# A nanobody against the FDX-ACB domain of phenylalanine–tRNA ligase

Let's begin with the surface that the nanobody covered: a β-strand with backbone groups open to hydrogen bonding, the face of a neighbouring helix, and nearby loops. It belongs to our target, the FDX-ACB domain of the phenylalanine–tRNA ligase beta subunit from *Thermus thermophilus*.

The target sequence: SRHPAAFRDLAVVVPAPTPYGEVEALVREAAGPYLESLALFDLYQGPPLPEGHKSLAFHLRFRHPKRTLRDEEVEEAVSRVAEALRARGFGLR

The starting nanobody, 115 residues long: QLQLVESGGGLVQAGGSMRLSCAASRNTGGYEMGWHRQAPGKQRELVAKIIGGSTSYADSVKGRFTISRDNTKNTVYLQMNSLKVEDTAVYYCAAYDSDTFLFYWGQGTQVTVSS

The two are predicted to dock like this:
């Protein structure tokens, strides 16, 4: 691609038994067509997280093949991801 | 985007003290602020966290390190006392927005504790 990517890091707390693939699929679906890659870079369980919970952290890379994405477009994608994660009951809020 | 810049690291002898600062590009009051560290060859670990007025610490630093926040200066501090060689690491400031799940890191500052 000739156009620069946009990067965001995201972390979410989920119950420890939650399969990584379930969280990954939900993030990919909600992020939409401009998500170029999604990579888990950290998995953490222990204090100060609540017992029975773990944190998953992802690098999200967004790109459009024919133009530079505007910040607002990336923010909208992240907002959809946040809404989807919260609707599934993740993030403890 | 929120930007975080750490400062205050350097070389210190075991038993000494050091204060790290994290300057944020805007008010930190809406974020869970924290300090993480990564020693050579090890995984990055949470050292201290502050949410509002509540603090928490990794067991390895309790009683020796203190996190604090000055919202009028958009700055978070880590006071490190009774330093040990095992505290040698790159220290990173972090901010977490629980509403958007976005996580922000600074560039890190090296702390080296010599015996």
């Amino acid at each position: 691609s000739r156009h620069p990517a946009a990067f965001r890091d995201l972390a979410v707390v989920v119950p420890a038994p939650t399969p990584y693939g379930e969280v990954e699929a939900l993030v990919r679906e909600a992020a939409g067509p401009y998500l170029e890659s999604l990579a888990l870079f950290d998995l953490y369980q222990g204090p100060p997280l609540p017992e029975g919970h773990k944190s998953l952290a992802f690098h999200l890379r967004f790109r459009h093949p024919k133009r530079t994405l505007r910040d607002e477009e990336v923010e909208e994608a992240v907002s959809r991801v946040a809404e989807a994660l919260r609707a599934r009951g993740f993030g403890l809020r | 985007q929120l930007q975080l810049v750490e400062s205050g690291g350097g070389l210190v002898q075991a038993g000494g003290s050091m204060r790290l600062s994290c300057a944020a590009s805007r008010n930190t009051g809406g974020y869970e602020m924290g300090w993480h560290r990564q020693a050579p060859g090890k995984q990055r670990e949470l050292v201290a966290k502050i949410i509002g007025g509540s603090t928490s610490y990794a067991d390895s630093v309790k009683g020796r390190f203190t996190i604090s926040r000055d919202n009028t200066k958009n700055t978070v501090y880590l006071q490190m006392n009774s330093l040990k060689v095992e505290d040698t690491a790159v220290y990173y400031c972090a901010a977490y927005d629980s509403d958007t799940f976005l996580f922000y890191w600074g560039q890190g500052t090296q702390v080296t504790v010599s015996s």

Numbering is sequential along each chain and follows no antibody scheme. Keep in mind that every structure and outcome here was computed, and none was measured.

At the start, the binder's CDR3 loop lay along the strand, with Phe101 and Phe103 making backbone hydrogen bonds to target Ala11 and Asp9, respectively. Binder Tyr96 also hydrogen-bonded to Ala11, Asp99 and Leu102 reached the helix, and Lys49 in CDR2 touched target Pro48. A script then chose mutations, making each candidate from the best design so far.

## 1. S56Y

The first candidate carried S56Y in CDR2, and it was a far better predicted binder. The small serine had only grazed target Pro48. Tyrosine lay against both Pro47 and Pro48 and hydrogen-bonded to the backbone of Pro47. Aromatic rings stack well on proline, so covering this target loop probably explained the gain. The mutation was carried forward.

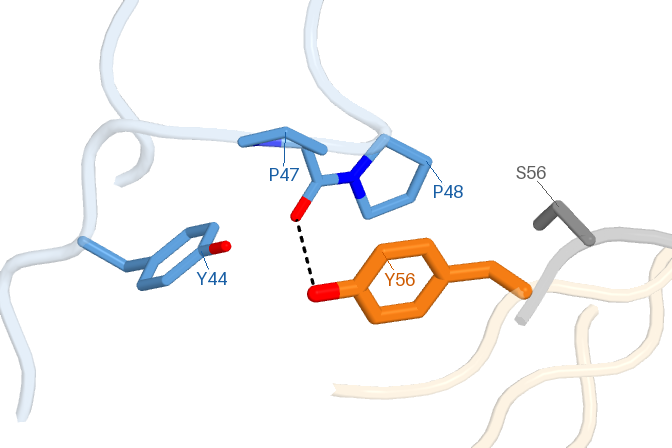
S56Y, with the old side chain in gray, the new one in orange, and target Tyr44, Pro47 and Pro48 in blue. These views use one predicted model apiece and draw its polar contacts as dashes; some don't hold up in repeat predictions, and the text doesn't count them.

## 2. F101Y and F103Y

Next, F101Y and F103Y each added a hydroxyl to a CDR3 ring, and the pair was predicted to be deleterious. Binder Phe101 had occupied a largely nonpolar pocket formed by target Leu10, Val12, Ala82, Leu85, Arg86 and Gly91. Tyrosine there gained a hydrogen bond to the backbone of target Phe90 but lost touch with Leu10 and Arg86. Binder position 103 kept its contacts. The pocket may have accommodated a hydroxyl poorly, although we cannot separate the two mutations.

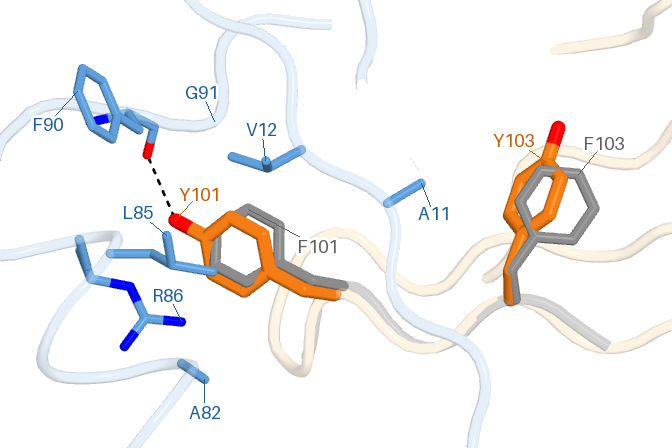
F101Y and F103Y, with target residues including Ala11, Leu85 and Phe90.

## 3. F103N

F103N gave a far poorer predicted binder. The phenylalanine had rested against target Asp9 and Ala11, and with asparagine the nanobody could no longer be placed reliably. Asparagine can make the same backbone hydrogen bond, so the likely problem was the loss of a nonpolar side chain over the strand.

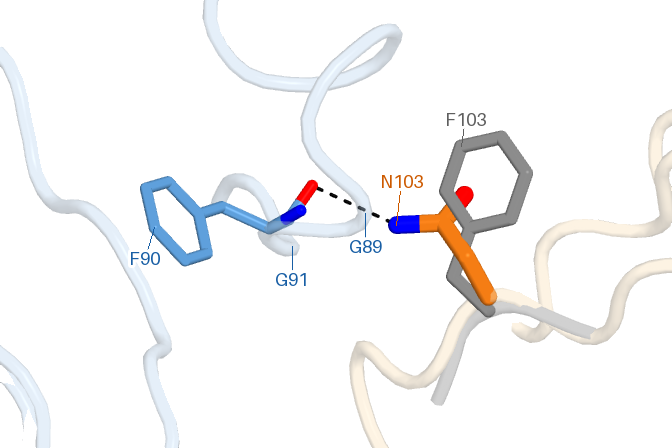
F103N, with the old binder laid onto the new pose near target Gly89, Phe90 and Gly91.

## 4. F101D

The mutation F101D was predicted to be strongly deleterious. The phenylalanine had filled the pocket between strand and helix, whereas the aspartate variant had no trustworthy binding position. Burying a charge among nonpolar groups is costly, and the shorter side chain would presumably have left empty space too.

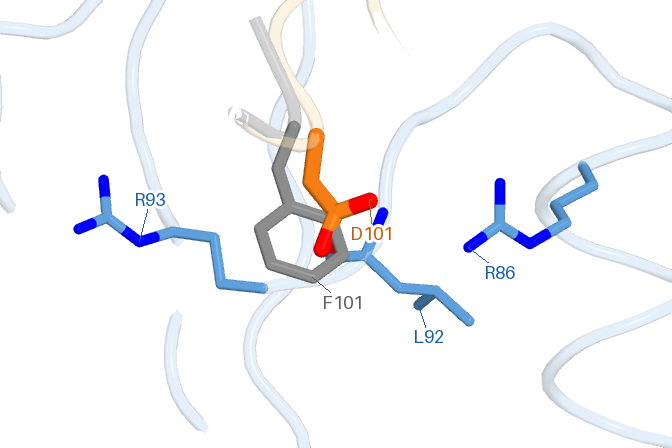
F101D, with the old binder overlaid on the new pose near target Arg86, Leu92 and Arg93.

## 5. D99G

Removing a CDR3 side chain with D99G was predicted to be neutral, and the best design so far stayed unchanged. Aspartate had hydrogen-bonded to target Arg86 through its backbone, and glycine did the same. Notice that binder Tyr56 lost its hydrogen bond to target Pro47 at no evident cost, which suggested that its packing mattered more.

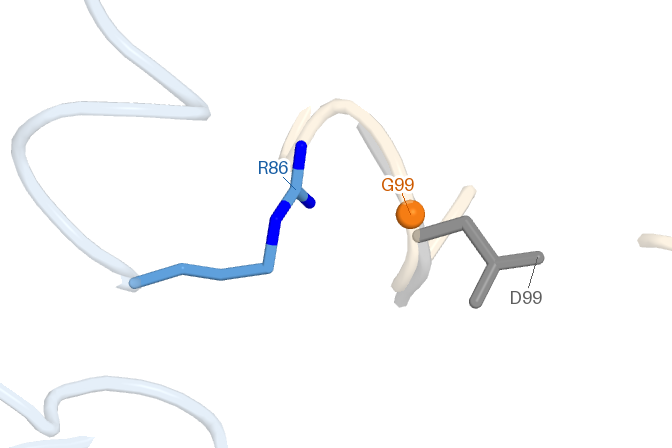
D99G beside target Arg86.

## 6. Y56D and Y96F

Combining Y56D with Y96F produced a poorer predicted binder. Binder Asp56 still touched target Pro48 but let go of Pro47. Binder Phe96 stayed against target Ala11 but, lacking a hydroxyl, made no hydrogen bond to its backbone. Either loss could have been responsible, and new framework contacts with target Tyr44 did not make up the difference.

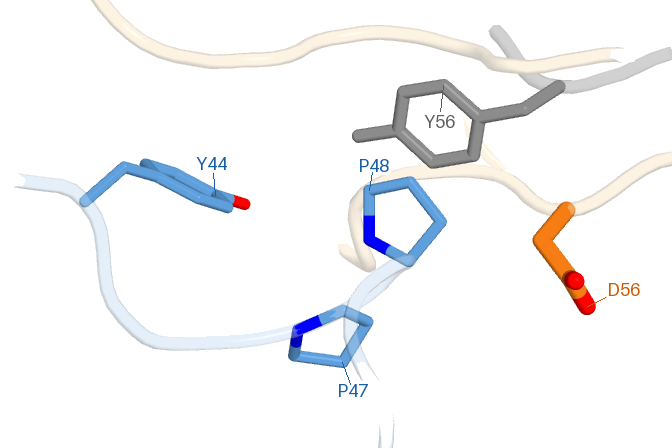
Y56D with target Tyr44, Pro47 and Pro48.

## 7. F101W and F103Y

Together, F101W and F103Y were predicted to be strongly deleterious. The original phenylalanines had paired with the target strand, but this candidate's placement was too uncertain for us to read its contacts. Binder Tyr103 had been compatible with that pairing in candidate 2, so the trouble perhaps came from the bulky tryptophan or from the combination.

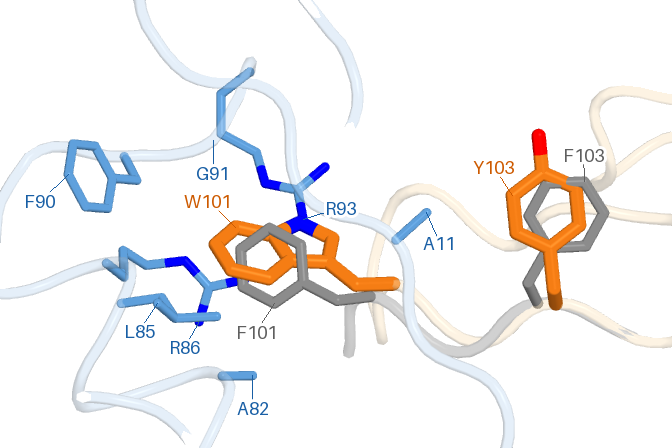
F101W and F103Y, with target residues including Ala11, Ala82 and Leu85.

## 8. F103M

With F103M, the nanobody became a better predicted binder. Methionine kept the backbone hydrogen bond to target Asp9 and lay against Asp9 and Ala11, just as phenylalanine had, while binder Gln1 lost contact with target Arg8. These contacts did not explain the gain, though a flexible nonpolar chain may have fitted the strand more comfortably than a ring. The best design so far now carried Tyr56 and Met103.

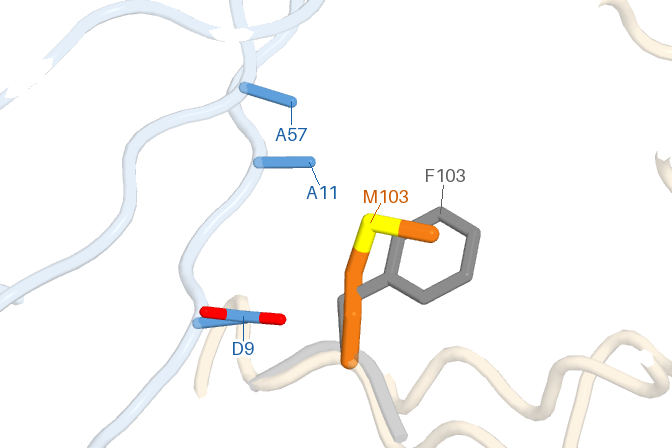
F103M with target Asp9, Ala11 and Ala57.

## 9. F101W

On that new background, F101W alone was predicted to be deleterious. Tryptophan touched the same pocket residues as phenylalanine and preserved the backbone hydrogen bond to target Ala11, so no missing contact accounted for the result. Touching the same neighbours does not guarantee an equally good fit, and the larger ring may have crowded them.

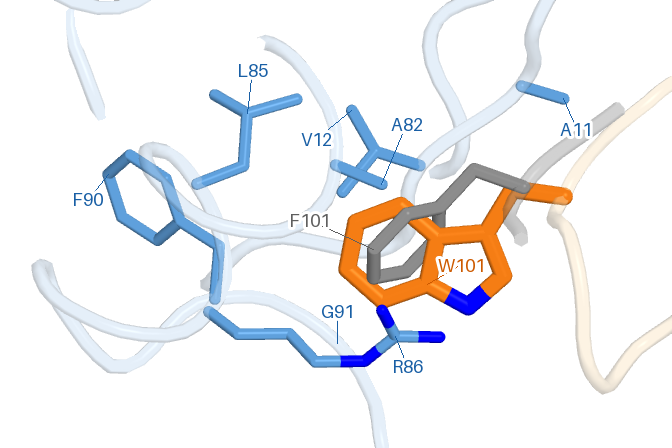
F101W among target residues including Val12, Ala82, Leu85 and Arg86.

## 10. D99R

Reversing a charge with D99R was predicted to be neutral, and the mutation was not kept. You might have expected repulsion from target Arg86, but the backbone hydrogen bond to it survived. Aspartate, glycine and arginine had now fared alike at binder position 99, suggesting that its side chain contributed little.

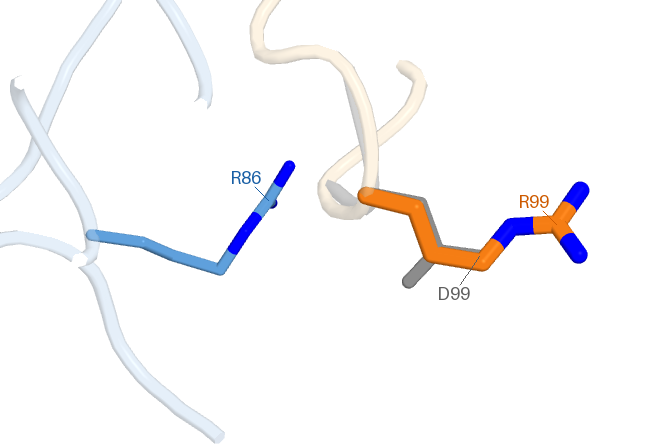
D99R beside target Arg86.

## 11. Y96W

The Y96W candidate was a poorer predicted binder. Like tyrosine, tryptophan touched target Ala11 and hydrogen-bonded to its backbone, and it also reached target Arg93. CDR2 gained contacts as well, but binder Phe101 lost touch with target Val12. The larger ring may have disturbed the seating of CDR3, outweighing the added contacts.

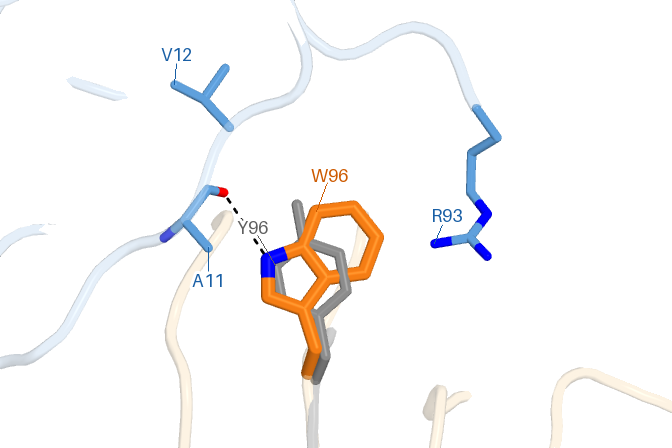
Y96W with target Ala11, Val12 and Arg93.

## 12. Y96L

At the same position, Y96L was predicted to be strongly deleterious. Leucine touched target Ala11 and Leu92 but could not supply the hydrogen bond, and binder Phe101 lost contact with target Leu10. Since tryptophan had cost less, an aromatic ring, a hydrogen-bond donor or both probably mattered here.

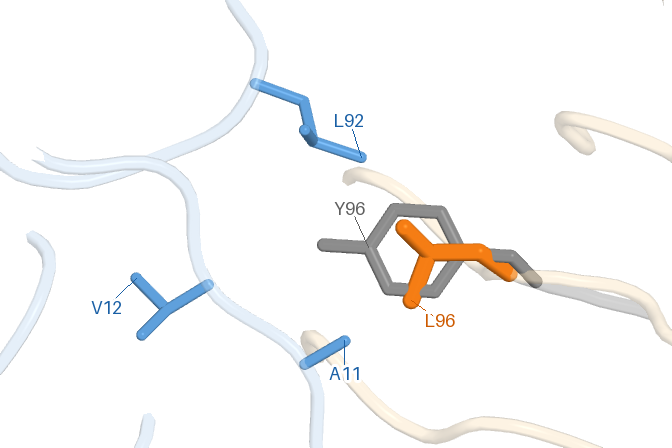
Y96L with target Ala11, Val12 and Leu92.

## 13. K49L and F101W

Pairing K49L with F101W gave a poorer predicted binder, and it sat differently on the target. Binder Lys49 had only brushed target Pro48, whereas leucine met target Tyr34 and Pro65. Binder Trp101 left the pocket for target Glu72, Glu73 and Glu76, with a backbone hydrogen bond to Arg80. F101W alone had stayed in place, so K49L probably contributed to the move.

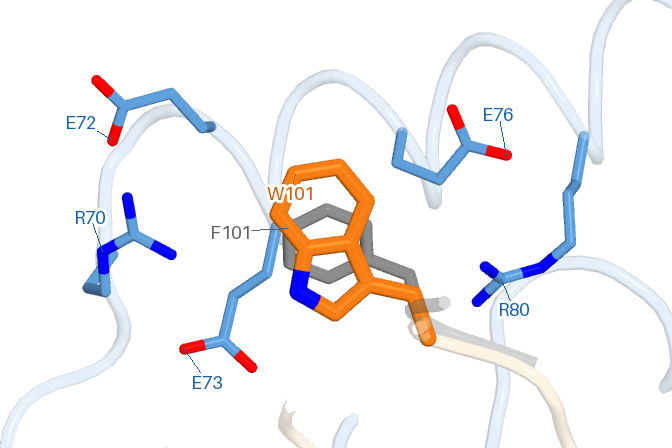
F101W, with the old binder laid onto the new pose near target Glu72, Glu73, Glu76 and Arg80.

## 14. L102M

L102M, in CDR3, was predicted to be deleterious. Leucine had bridged target Arg8 on the strand and Val78 on the helix, and methionine exchanged these for Leu10. Nearby, binder Met103 lost contact with target Ala11, and binder Trp105 lost a hydrogen bond to target Asp9. Leucine's branched shape may have helped to seat this whole stretch.

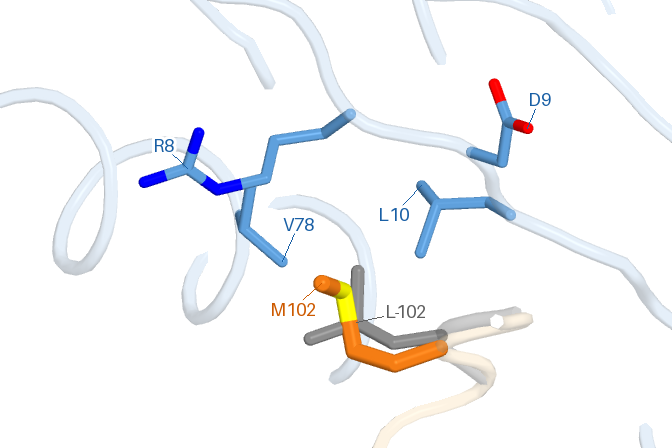
L102M with target Arg8, Asp9, Leu10 and Val78.

## 15. G30D and Y96F

The candidate carrying G30D and Y96F was a far poorer predicted binder. Binder position 30, in CDR1, made no lasting target contact before or after. Binder Phe96 again touched target Ala11 without the hydrogen bond. That fitted a role for the tyrosine hydroxyl, but Y96F was never tried alone, and replacing a glycine could also have strained CDR1.

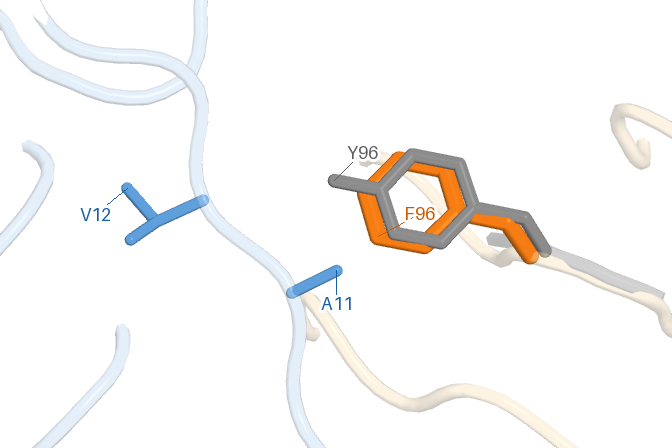
Y96F with target Ala11 and Val12.

## 16. I51V and M103L

I51V and M103L were jointly predicted to be beneficial. Neither isoleucine nor valine at binder position 51, in CDR2, consistently touched the target. Binder Leu103 kept the backbone hydrogen bond and packing with target Asp9 but no longer reached Ala11, and binder Phe101 lost contact with target Leu10. The contacts left the gain unexplained, and we cannot credit either mutation alone. Both were carried forward.

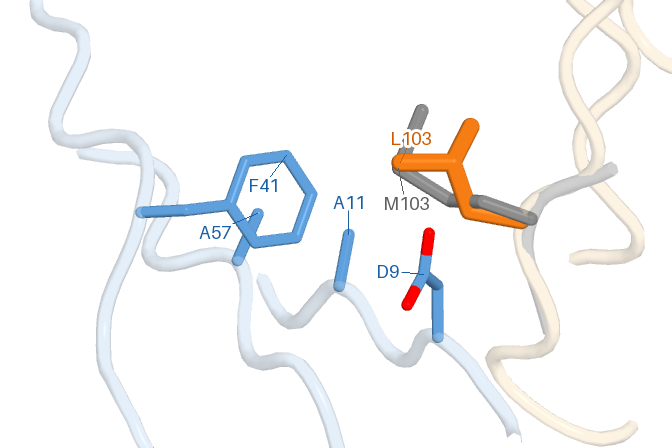
M103L with target Asp9, Ala11, Phe41 and Ala57.

## 17. D99Y and F101H

Introducing D99Y with F101H made a far poorer predicted binder. Previously, binder Asp99 had bonded to target Arg86 and binder Phe101 had filled the pocket, but now no dependable arrangement emerged. Given the earlier tolerance at position 99, the smaller, more polar histidine was the likelier cause, though this pair could not establish that.

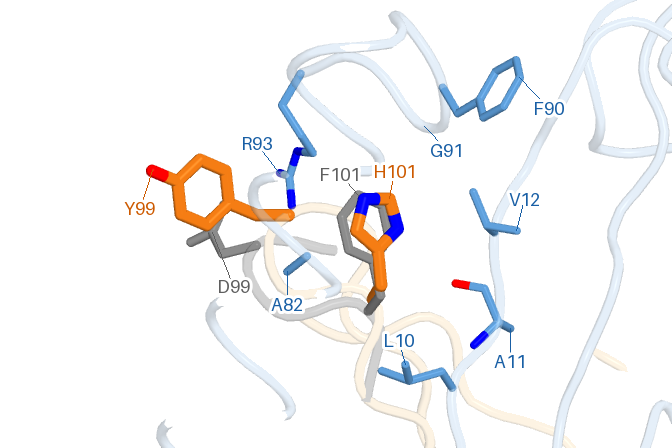
F101H and D99Y, with target residues including Leu10, Val12, Ala82 and Gly91.

## What this target wants from a binder

The best design overall was candidate 16, which differed from the start by I51V, S56Y and F103L. It was a far better predicted binder than the starting nanobody, and its interface was modelled with confidence.

Its sequence: QLQLVESGGGLVQAGGSMRLSCAASRNTGGYEMGWHRQAPGKQRELVAKIVGGSTYYADSVKGRFTISRDNTKNTVYLQMNSLKVEDTAVYYCAAYDSDTFLLYWGQGTQVTVSS

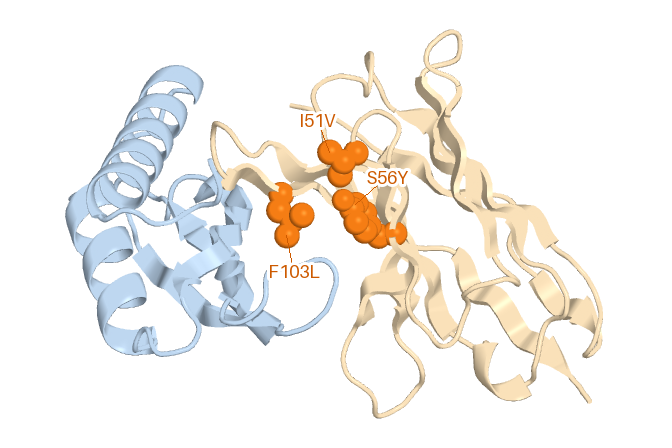
The whole final complex, with the target in pale blue, the binder in pale orange, and side chains that differ from the start as orange spheres.

So what should you take away? The predictions favored a CDR3 that paired its backbone with target Asp9 and Ala11 and placed Phe101 in the pocket between strand and helix. Every candidate with a larger, more polar or charged residue there fared worse. Around that anchor, they favored binder Tyr96, a ring able to hydrogen-bond to the target backbone, and Leu102, bridging strand and helix. Binder position 103 did best with a nonaromatic, nonpolar side chain: methionine or, alongside Val51, leucine.

Outside CDR3, the predictions favored binder Tyr56 against the target's proline loop, where it still touched Pro48 in the final design. Binder position 99 worked through its backbone and accepted very different side chains. The changes to avoid, by these predictions, were replacing Phe101 or Tyr96, swapping Leu102 for methionine, and putting a small polar residue such as asparagine at position 103.